# Designing a minibinder against a Gilvimarinus [ribosomal protein bS18]-alanine N-acetyltransferase

Target sequence: MPFKPLDAQTLLGPCPAPQGQNITLKPLSETQIDALCKIENRAHSHPWSRKLFADCLHTRQHCILIYVEQTLAGYFVVTSAAGSAELLNVAVDPGQQGKGLAYAALSKLLHKLDGIADTLYLEVRESNLPAIALYQKLGFAEVGLRPNYYPANKGREDAVIMAYSFVGE

Starting binder sequence: GLRARLREVLEAMSAEGAKYGSLRAREPDGTRAVVQLLRDPEKDTVSAVIFIRAPSPALAERFVRRVNRLVPELWPEIR

The predicted pose of the binder on its target:
């Protein structure tokens, strides 16, 4: 039985928000990449290159923009293969953090992946305690480790592999 | 069955160069599981993490043993 591909259009549009914010998920356009790179540089110690975001325009690595009203506030990148999905990146502009935006966007992603993938995987720096706490709140569990996976200012850092399991009813 | 479905996921992981795979299993004995497949790129092996709900501990153990036997049997033939 062939694997069902993720249709990124199902992710777009209004996103229920815990604080009543007007959150909208929109597709990446070429004109937004410079703005994404600025957020990425402020949000991550070892940011993705511009080329990685540009590649999303033409691949199955779906970059979804998180808007609050008319302001670009963040994004996530998701792909699917082999019965599963992988969350490749997520960022919220530091000036927009603390408002539940990542939680809201990722909750919608989880809802839309049900029936498409059996597991959503992610990798996260073991030192990124706020992100790990967010993922645990969403229902992810630690399932593995990749030693010395990430570059760091001094040597390398392990990645924690976390997964959300869509165990059927 | 389970062997054929595991082969399908492992083949997709190999063909796509994927680090991860997953399948949902529902066995005739009432066992339900999600089998999570994690590829180790250094050794080029695949390990399984199994989330399982079975009618008894014995049925759960049997399912786990079967997956843990099949994955290392199949992956070398596929990769």
């Amino acid at each position: 039985m062939p694997f069902k591909p993720l249709d990124a259009q199902t992710l777009l549009g209004p996103c229920p928000a815990p604080q009543g914010q007007n959150i909208t998920l929109k597709p990446l356009s070429e004109t937004q990449i410079d703005a994404l790179c600025k957020i990425e540089n402020r949000a991550h110690s070892h940011p993705w290159s511009r080329k990685l975001f540009a590649d999303c325009l033409h691949t199955r690595q779906h970059c979804i923009l998180i808007y609050v009203e008319q302001t670009l506030a963040g994004y996530f990148v998701v792909t699917s293969a082999a019965g599963s999905a992988e969350l490749l990146n997520v960022a919220v502009d530091p000036g927009q953090q603390g408002k539940g935006l990542a939680y809201a966007a990722l909750s919608k992603l989880l809802h839309k992946l049900d029936g498409i993938a059996d597991t959503l995987y992610l990798e996260v720096r073991e030192s990124n305690l706020p992100a790990i706490a967010l993922y645990q709140k969403l229902g992810f569990a630690e399932v593995g480790l990749r030693p010395n996976y990430y570059p760091a200012n001094k040597g390398r850092e392990d990645a924690v592999i976390m997964a959300y399991s869509f165990v059927g009813e | 069955g389970l062997r054929a479905r595991l082969r399908e996921v492992l083949e997709a992981m190999s063909a796509e160069g994927a680090k991860y795979g997953s399948l949902r299993a529902r066995e005739p004995d009432g066992t339900r599981a999600v089998v999570q497949l994690l590829r180790d790129p250094e050794k080029d092996t695949v390990s399984a993490v199994i989330f399982i709900r079975a009618p008894s501990p014995a049925l759960a153990e049997r399912f786990v043993r079967r997956v843990n036997r099949l994955v290392p049997e199949l992956w070398p033939e596929i990769r």

The structures and effects described here are computed with a structural model, so they are plausible predictions that no measurement has verified.

## Round 1: R to Y at position 24

Following the substitution of R to Y at position 24, the binder is predicted to bind less tightly. In the binder's first strand, R24 forms a salt bridge with target D118 and a hydrogen bond to the backbone of target F166. Y24 keeps only a backbone hydrogen bond to D118. A neutral ring probably cannot replace the reach and charge of arginine here. The starting design remains the baseline.

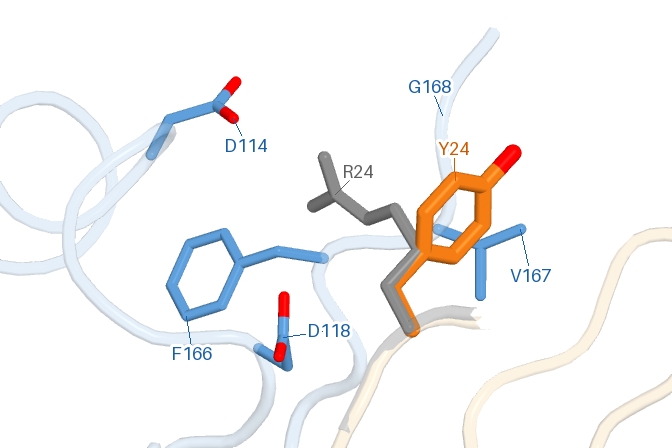
R to Y at position 24 near target D118, F166 and V167, with the old side chain gray, the new one orange and target residues blue. Dashes in these pictures mark polar contacts in a single prediction; some don't hold up in repeat predictions, and the text doesn't count them.

## Round 2: R to S at position 26, L to F at position 38, R to K at position 53

After these three substitutions, the binder is expected to lose affinity relative to the baseline. In the second strand, L38 rests against target V143 and I161, and F38 also reaches Y121. However, binder V49 loses its contact with V143. S26 gives up a marginal contact with target E169, while K53 comes to lie against that residue. The larger ring may crowd its neighbors, but no single substitution can be blamed. None is kept.

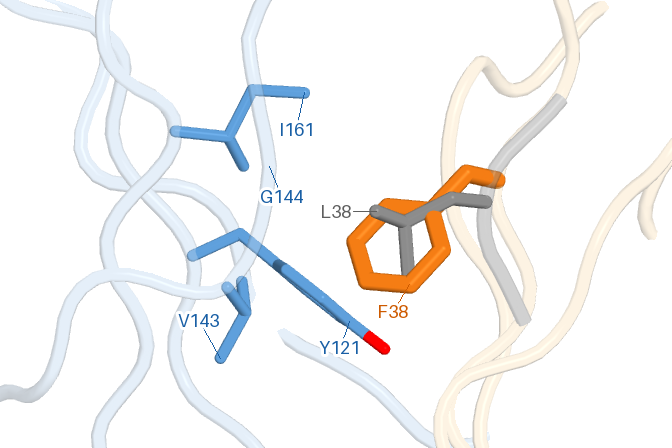
L to F at position 38, with target Y121, V143, G144 and I161.

## Round 3: R to K at position 32

No effect on affinity is expected from R to K at position 32. In the second strand, R32 donates a hydrogen bond to the backbone of target E169, whereas K32 has no stable partner. E169 ends the target chain, where a bond to a potentially mobile residue may be worth little. The baseline keeps R32.

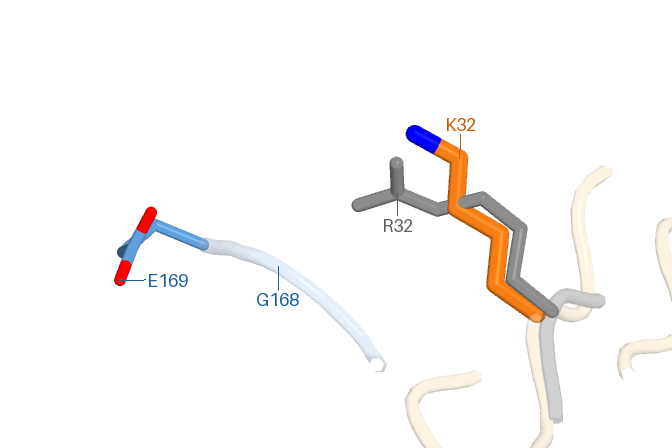
R to K at position 32, with target G168 and E169.

## Round 4: S to A at position 22

The binder changes from S to A at position 22, and the predicted outcome is a decline in binding. S22, in the first strand, lies against target S84 and hydrogen bonds to T119. A22 preserves the backbone pairing with target A82 and touches D118, but it has no hydroxyl to offer T119. That loss seems to outweigh the new contacts that binder V34 and Q36 make with target S165. S22 stays.

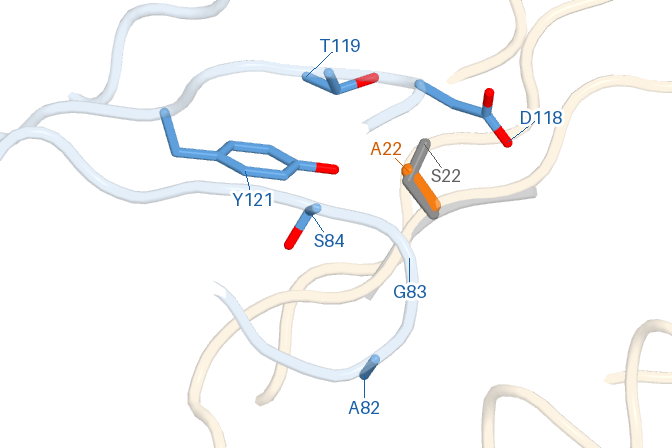
S to A at position 22, with target A82, S84, D118 and T119.

## Round 5: Q to F at position 36, T to S at position 45, L to A at position 59

With these three substitutions, the binder is predicted to bind about as tightly as the baseline. Q36, in the second strand, sits against target T119 and Y121, and F36 extends that contact to V143. Positions 45 and 59 make no lasting target contact before or after.

Elsewhere, binder V34 gains contact with target D118, and binder F51 with target S165. Meanwhile binder K19 and Y20 lose their contacts with target E86, and binder E8 stops packing against target F3. The gains and losses may cancel. The baseline is unchanged.

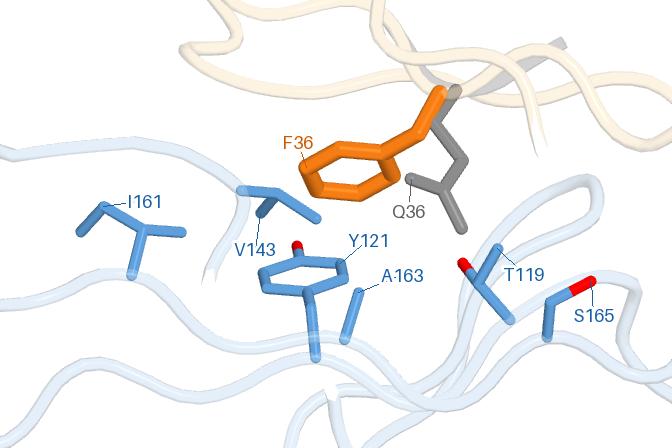
Q to F at position 36, with target T119, Y121, V143 and A163.

## Round 6: V to K at position 34

After V to K at position 34, the model predicts a gain in affinity. V34, in the second strand, offers only a nonpolar contact with target V167. Lysine is longer and ends in a hydrogen-bond donor, which reaches the hydroxyls of target T119 and S165. This polar patch appears better served by a donor than by valine.

The surrounding contacts also shift. Binder E16 gains a hydrogen bond to the backbone of target A82, and binder S22 trades its backbone pairing with A82 for a hydrogen bond to target D118. Binder V9 loses contact with target F3 and A82. The K34 design becomes the baseline.

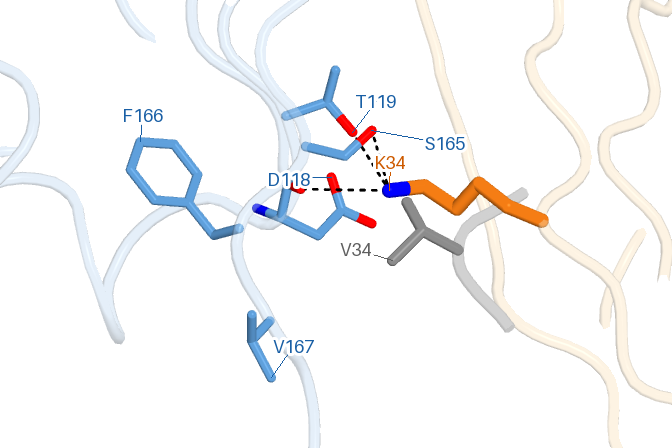
V to K at position 34, with target D118, T119, S165 and V167.

## Round 7: M to Q at position 13, K to R at position 19, P to K at position 41

The expected effect of these three substitutions on affinity is detrimental. M13, in the first helix, packs against target A82, which the more polar Q13 only grazes. In the following loop, R19 reproduces the salt bridges of K19 with target E86 and E123, along with its hydrogen bond to Y149. In another loop, K41 loses the faint contact that P41 has with target R146.

Poorer nonpolar packing or the loss of proline's rigidity could be responsible, but this round cannot separate the causes. All three are discarded.

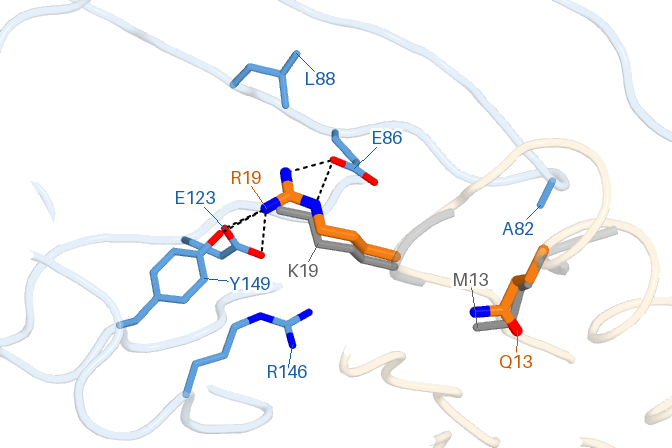
K to R at position 19 and M to Q at position 13, with target A82, E86, E123 and Y149.

## Round 8: Q to F at position 36

The binder changes from Q to F at position 36, this time with no accompanying substitution, and the predicted outcome is an improvement. In the current baseline, Q36 packs only against target Y121. F36 spreads across T119, Y121, V143 and A163, a largely nonpolar surface on the target's strands that should suit an aromatic ring. Binder V49 also gains contact with target V143, and binder F51 with target A141.

The same substitution brings no predicted gain in round 5, where it has two companions and position 34 is still valine. Either difference could matter, so a neutral result for a group does not rule out its members. F36 joins the baseline.

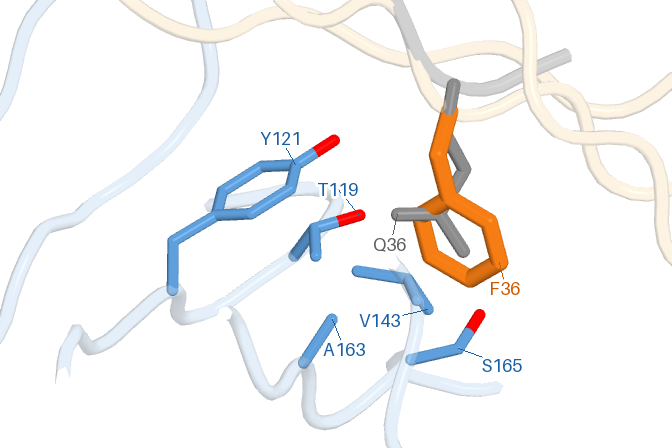
Q to F at position 36, with target T119, Y121, V143, A163 and S165.

## Round 9: E to L at position 42

Following E to L at position 42, the binder should bind about as tightly as before, according to the model. Neither side chain at this loop position holds a contact with the target, so the added hydrophobic surface apparently has nothing to bury against. E42 is retained.

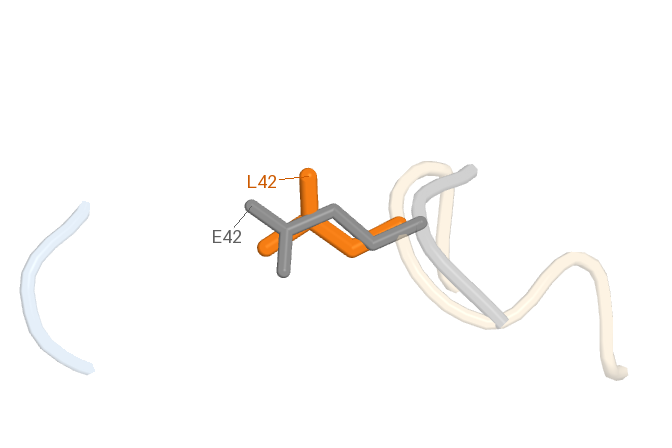
E to L at position 42, with no target residue close enough to be drawn.

## Round 10: E to D at position 16

After E to D at position 16, the binder shows a predicted loss in affinity. Both residues, in the first helix, pack against target A81 and hydrogen bond to the backbone of A82, so the local contacts do not explain the result. Elsewhere, binder A12 loses contact with target F3, and binder F51 with target A141. The shorter side chain may have to shift the binder to keep its bond. E16 stays.

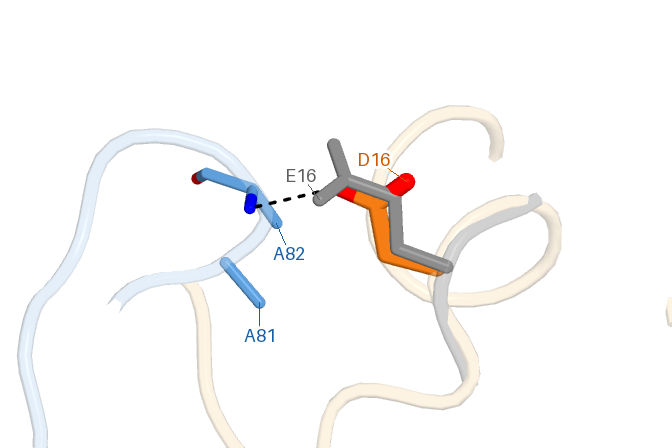
E to D at position 16, with target A81 and A82.

## Round 11: V to T at position 49, F to W at position 51, P to R at position 55

The predicted effect of these three substitutions on affinity is beneficial. In the third strand, T49 has much the same shape as valine and still packs against target V143, but it adds a hydrogen bond to that residue's backbone. W51 presents a larger ring to target A141 and V143, the same partners F51 has. Position 55, in a loop, makes no stable target contact as either residue. Binder L38 also gains contact with target Y121.

The new hydrogen bond and the broader ring are both plausible contributors, though neither is tested alone. All three substitutions enter the baseline.

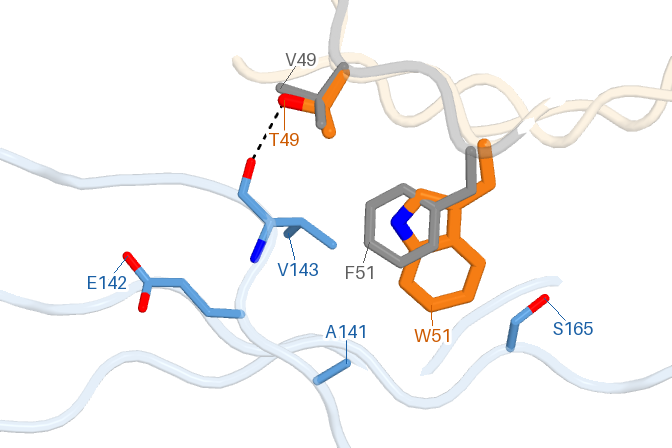
F to W at position 51 and V to T at position 49, with target A141, E142, V143 and S165.

## Round 12: R to K at position 24

The binder changes from R to K at position 24, and no change in binding is predicted. In this baseline, R24 lies against target V167 and hydrogen bonds to its backbone, and the earlier salt bridge is absent. K24 bonds to the backbone of neighboring F166 instead. Together with the tyrosine in round 1, this suggests that the site favors a long, positively charged donor, with some freedom in its partner. The baseline keeps R24.

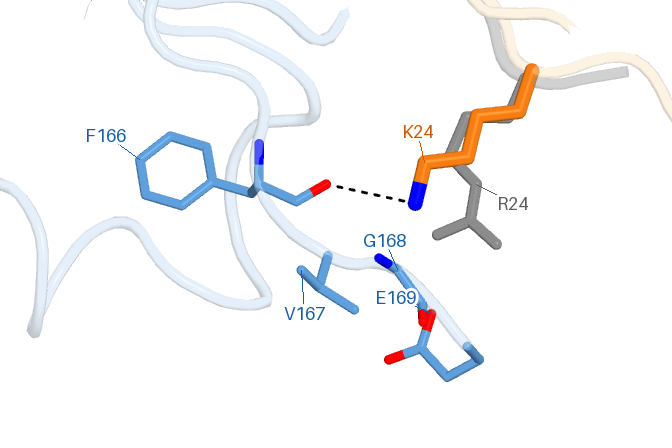
R to K at position 24, with target F166, V167, G168 and E169.

## Round 13: E to L at position 16

Following E to L at position 16, weaker binding is predicted. L16 packs against target A82, but it gives up the contact with A81 and cannot make the side-chain hydrogen bond to the A82 backbone. Binder A12 also loses contact with target A82, and binder L38 with target Y121. Since aspartate keeps the bond and also fares worse, both the length and the polar tip of glutamate appear to matter. E16 is retained.

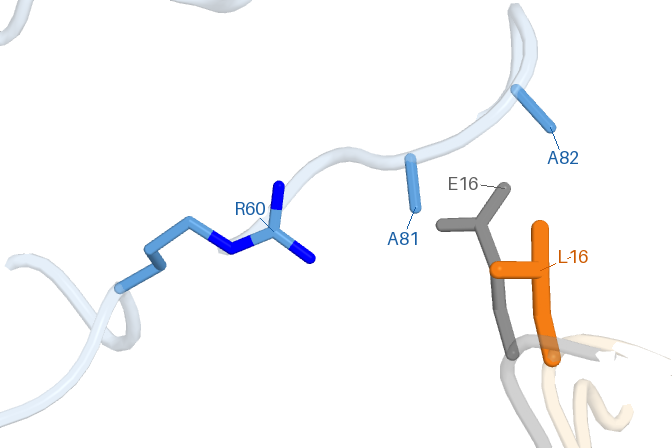
E to L at position 16, with target R60, A81 and A82.

## Round 14: S to D at position 14, L to A at position 59, L to R at position 70

After these three substitutions, the binder is expected to match the baseline in affinity. Position 14 is in the first helix, and positions 59 and 70 are in the second. None holds a target contact before or after, which probably explains why changes in size and charge make so little difference. They are not carried forward.

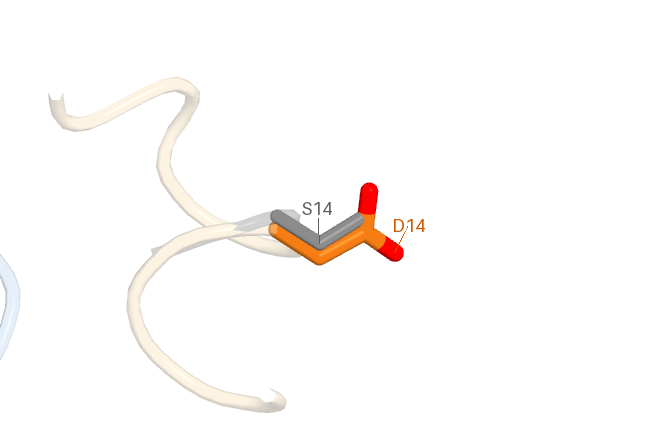
S to D at position 14, with no target residue near enough to be drawn.

## Round 15: S to R at position 22

The computed effect of S to R at position 22 on affinity is detrimental. R22 gives up the hydrogen bond to target T119, instead lying against D118 and bonding to its backbone and to S165. Binder K34 in turn loses its bonds to target D118 and T119, and binder K19 loses its bond to target Y149, although binder E16 gains packing against target A82.

Arginine seems to compete for a patch that K34 already occupies. Like alanine, it also fails to replace serine's bond to T119. S22 stays.

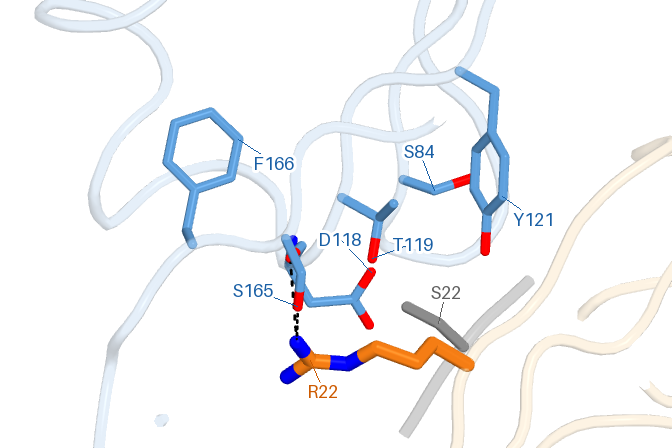
S to R at position 22, with target D118, T119 and S165.

## Round 16: K to Q at position 34, F to Y at position 36, L to R at position 37

These three substitutions are made together in the second strand, and the predicted outcome is a large decline in binding. The model no longer places the binder with confidence, so the new contacts cannot be described.

In the baseline, K34 bonds to target D118, T119 and S165, F36 covers the patch around target Y121 and V143, and L37 only brushes Y121. Glutamine removes a charge, tyrosine brings a hydroxyl to a largely nonpolar site, and arginine puts a charge in place of a hydrophobic side chain. Any of these could contribute, and none is kept.

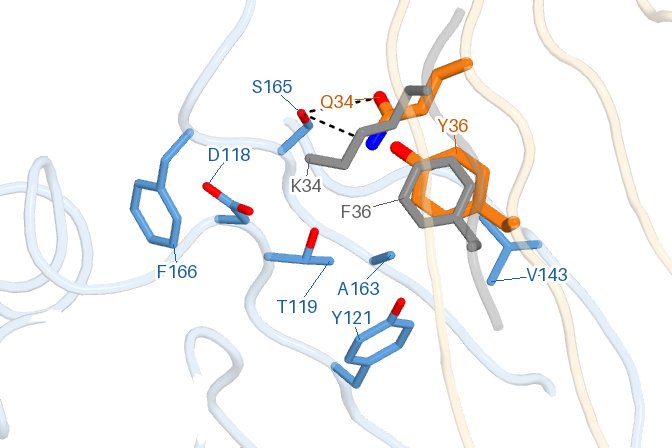
F to Y at position 36 and K to Q at position 34, with target D118, T119, Y121, V143 and S165.

## The final design

The best design is the baseline from round 11, which is predicted to bind far better than the starting design and has a confidently modelled interface. It carries V to K at position 34, Q to F at position 36, V to T at position 49, F to W at position 51 and P to R at position 55.

Final binder sequence: GLRARLREVLEAMSAEGAKYGSLRAREPDGTRAKVFLLRDPEKDTVSATIWIRARSPALAERFVRRVNRLVPELWPEIR

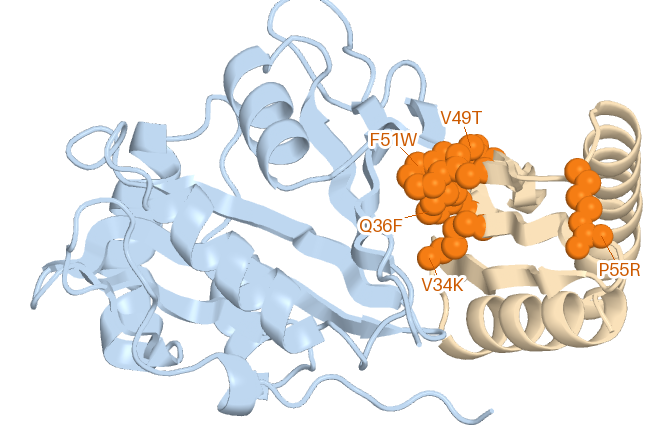
The whole final complex, with the target pale blue, the binder pale orange and the side chains that differ from the start as orange spheres.

## What this target wants from a binder

The predictions favor nonpolar coverage of the target's strands around Y121, A141, V143 and A163. Phenylalanine at binder position 36 has the most direct support, with L38 beside it. Threonine at 49 and tryptophan at 51 suit the edge of this patch, although their support comes only from a combined change.

At target D118, T119 and S165, the predictions favor lysine at binder position 34 alongside a small hydroxyl at 22. Position 24 suits arginine or lysine, which can reach the target backbone at F166 or V167. Position 16 prefers glutamate, next to target A81 and A82.

The modelled interface also rests on binder K19, which pairs with target E86 and E123, and on binder Y20, which packs against target Y121 and I161 and bonds to E123 and R146. The backbones of binder G21 and R39 bond to target Y121 and R146, respectively. None of these binder positions is varied alone, so their importance is inferred from contacts.

The predictions argue against aspartate or leucine at binder position 16, alanine or arginine at 22, tyrosine at 24, and above all the combination of Q34, Y36 and R37. The substitutions tried at positions away from the target, such as 14, 42, 59 and 70, offer no predicted gain.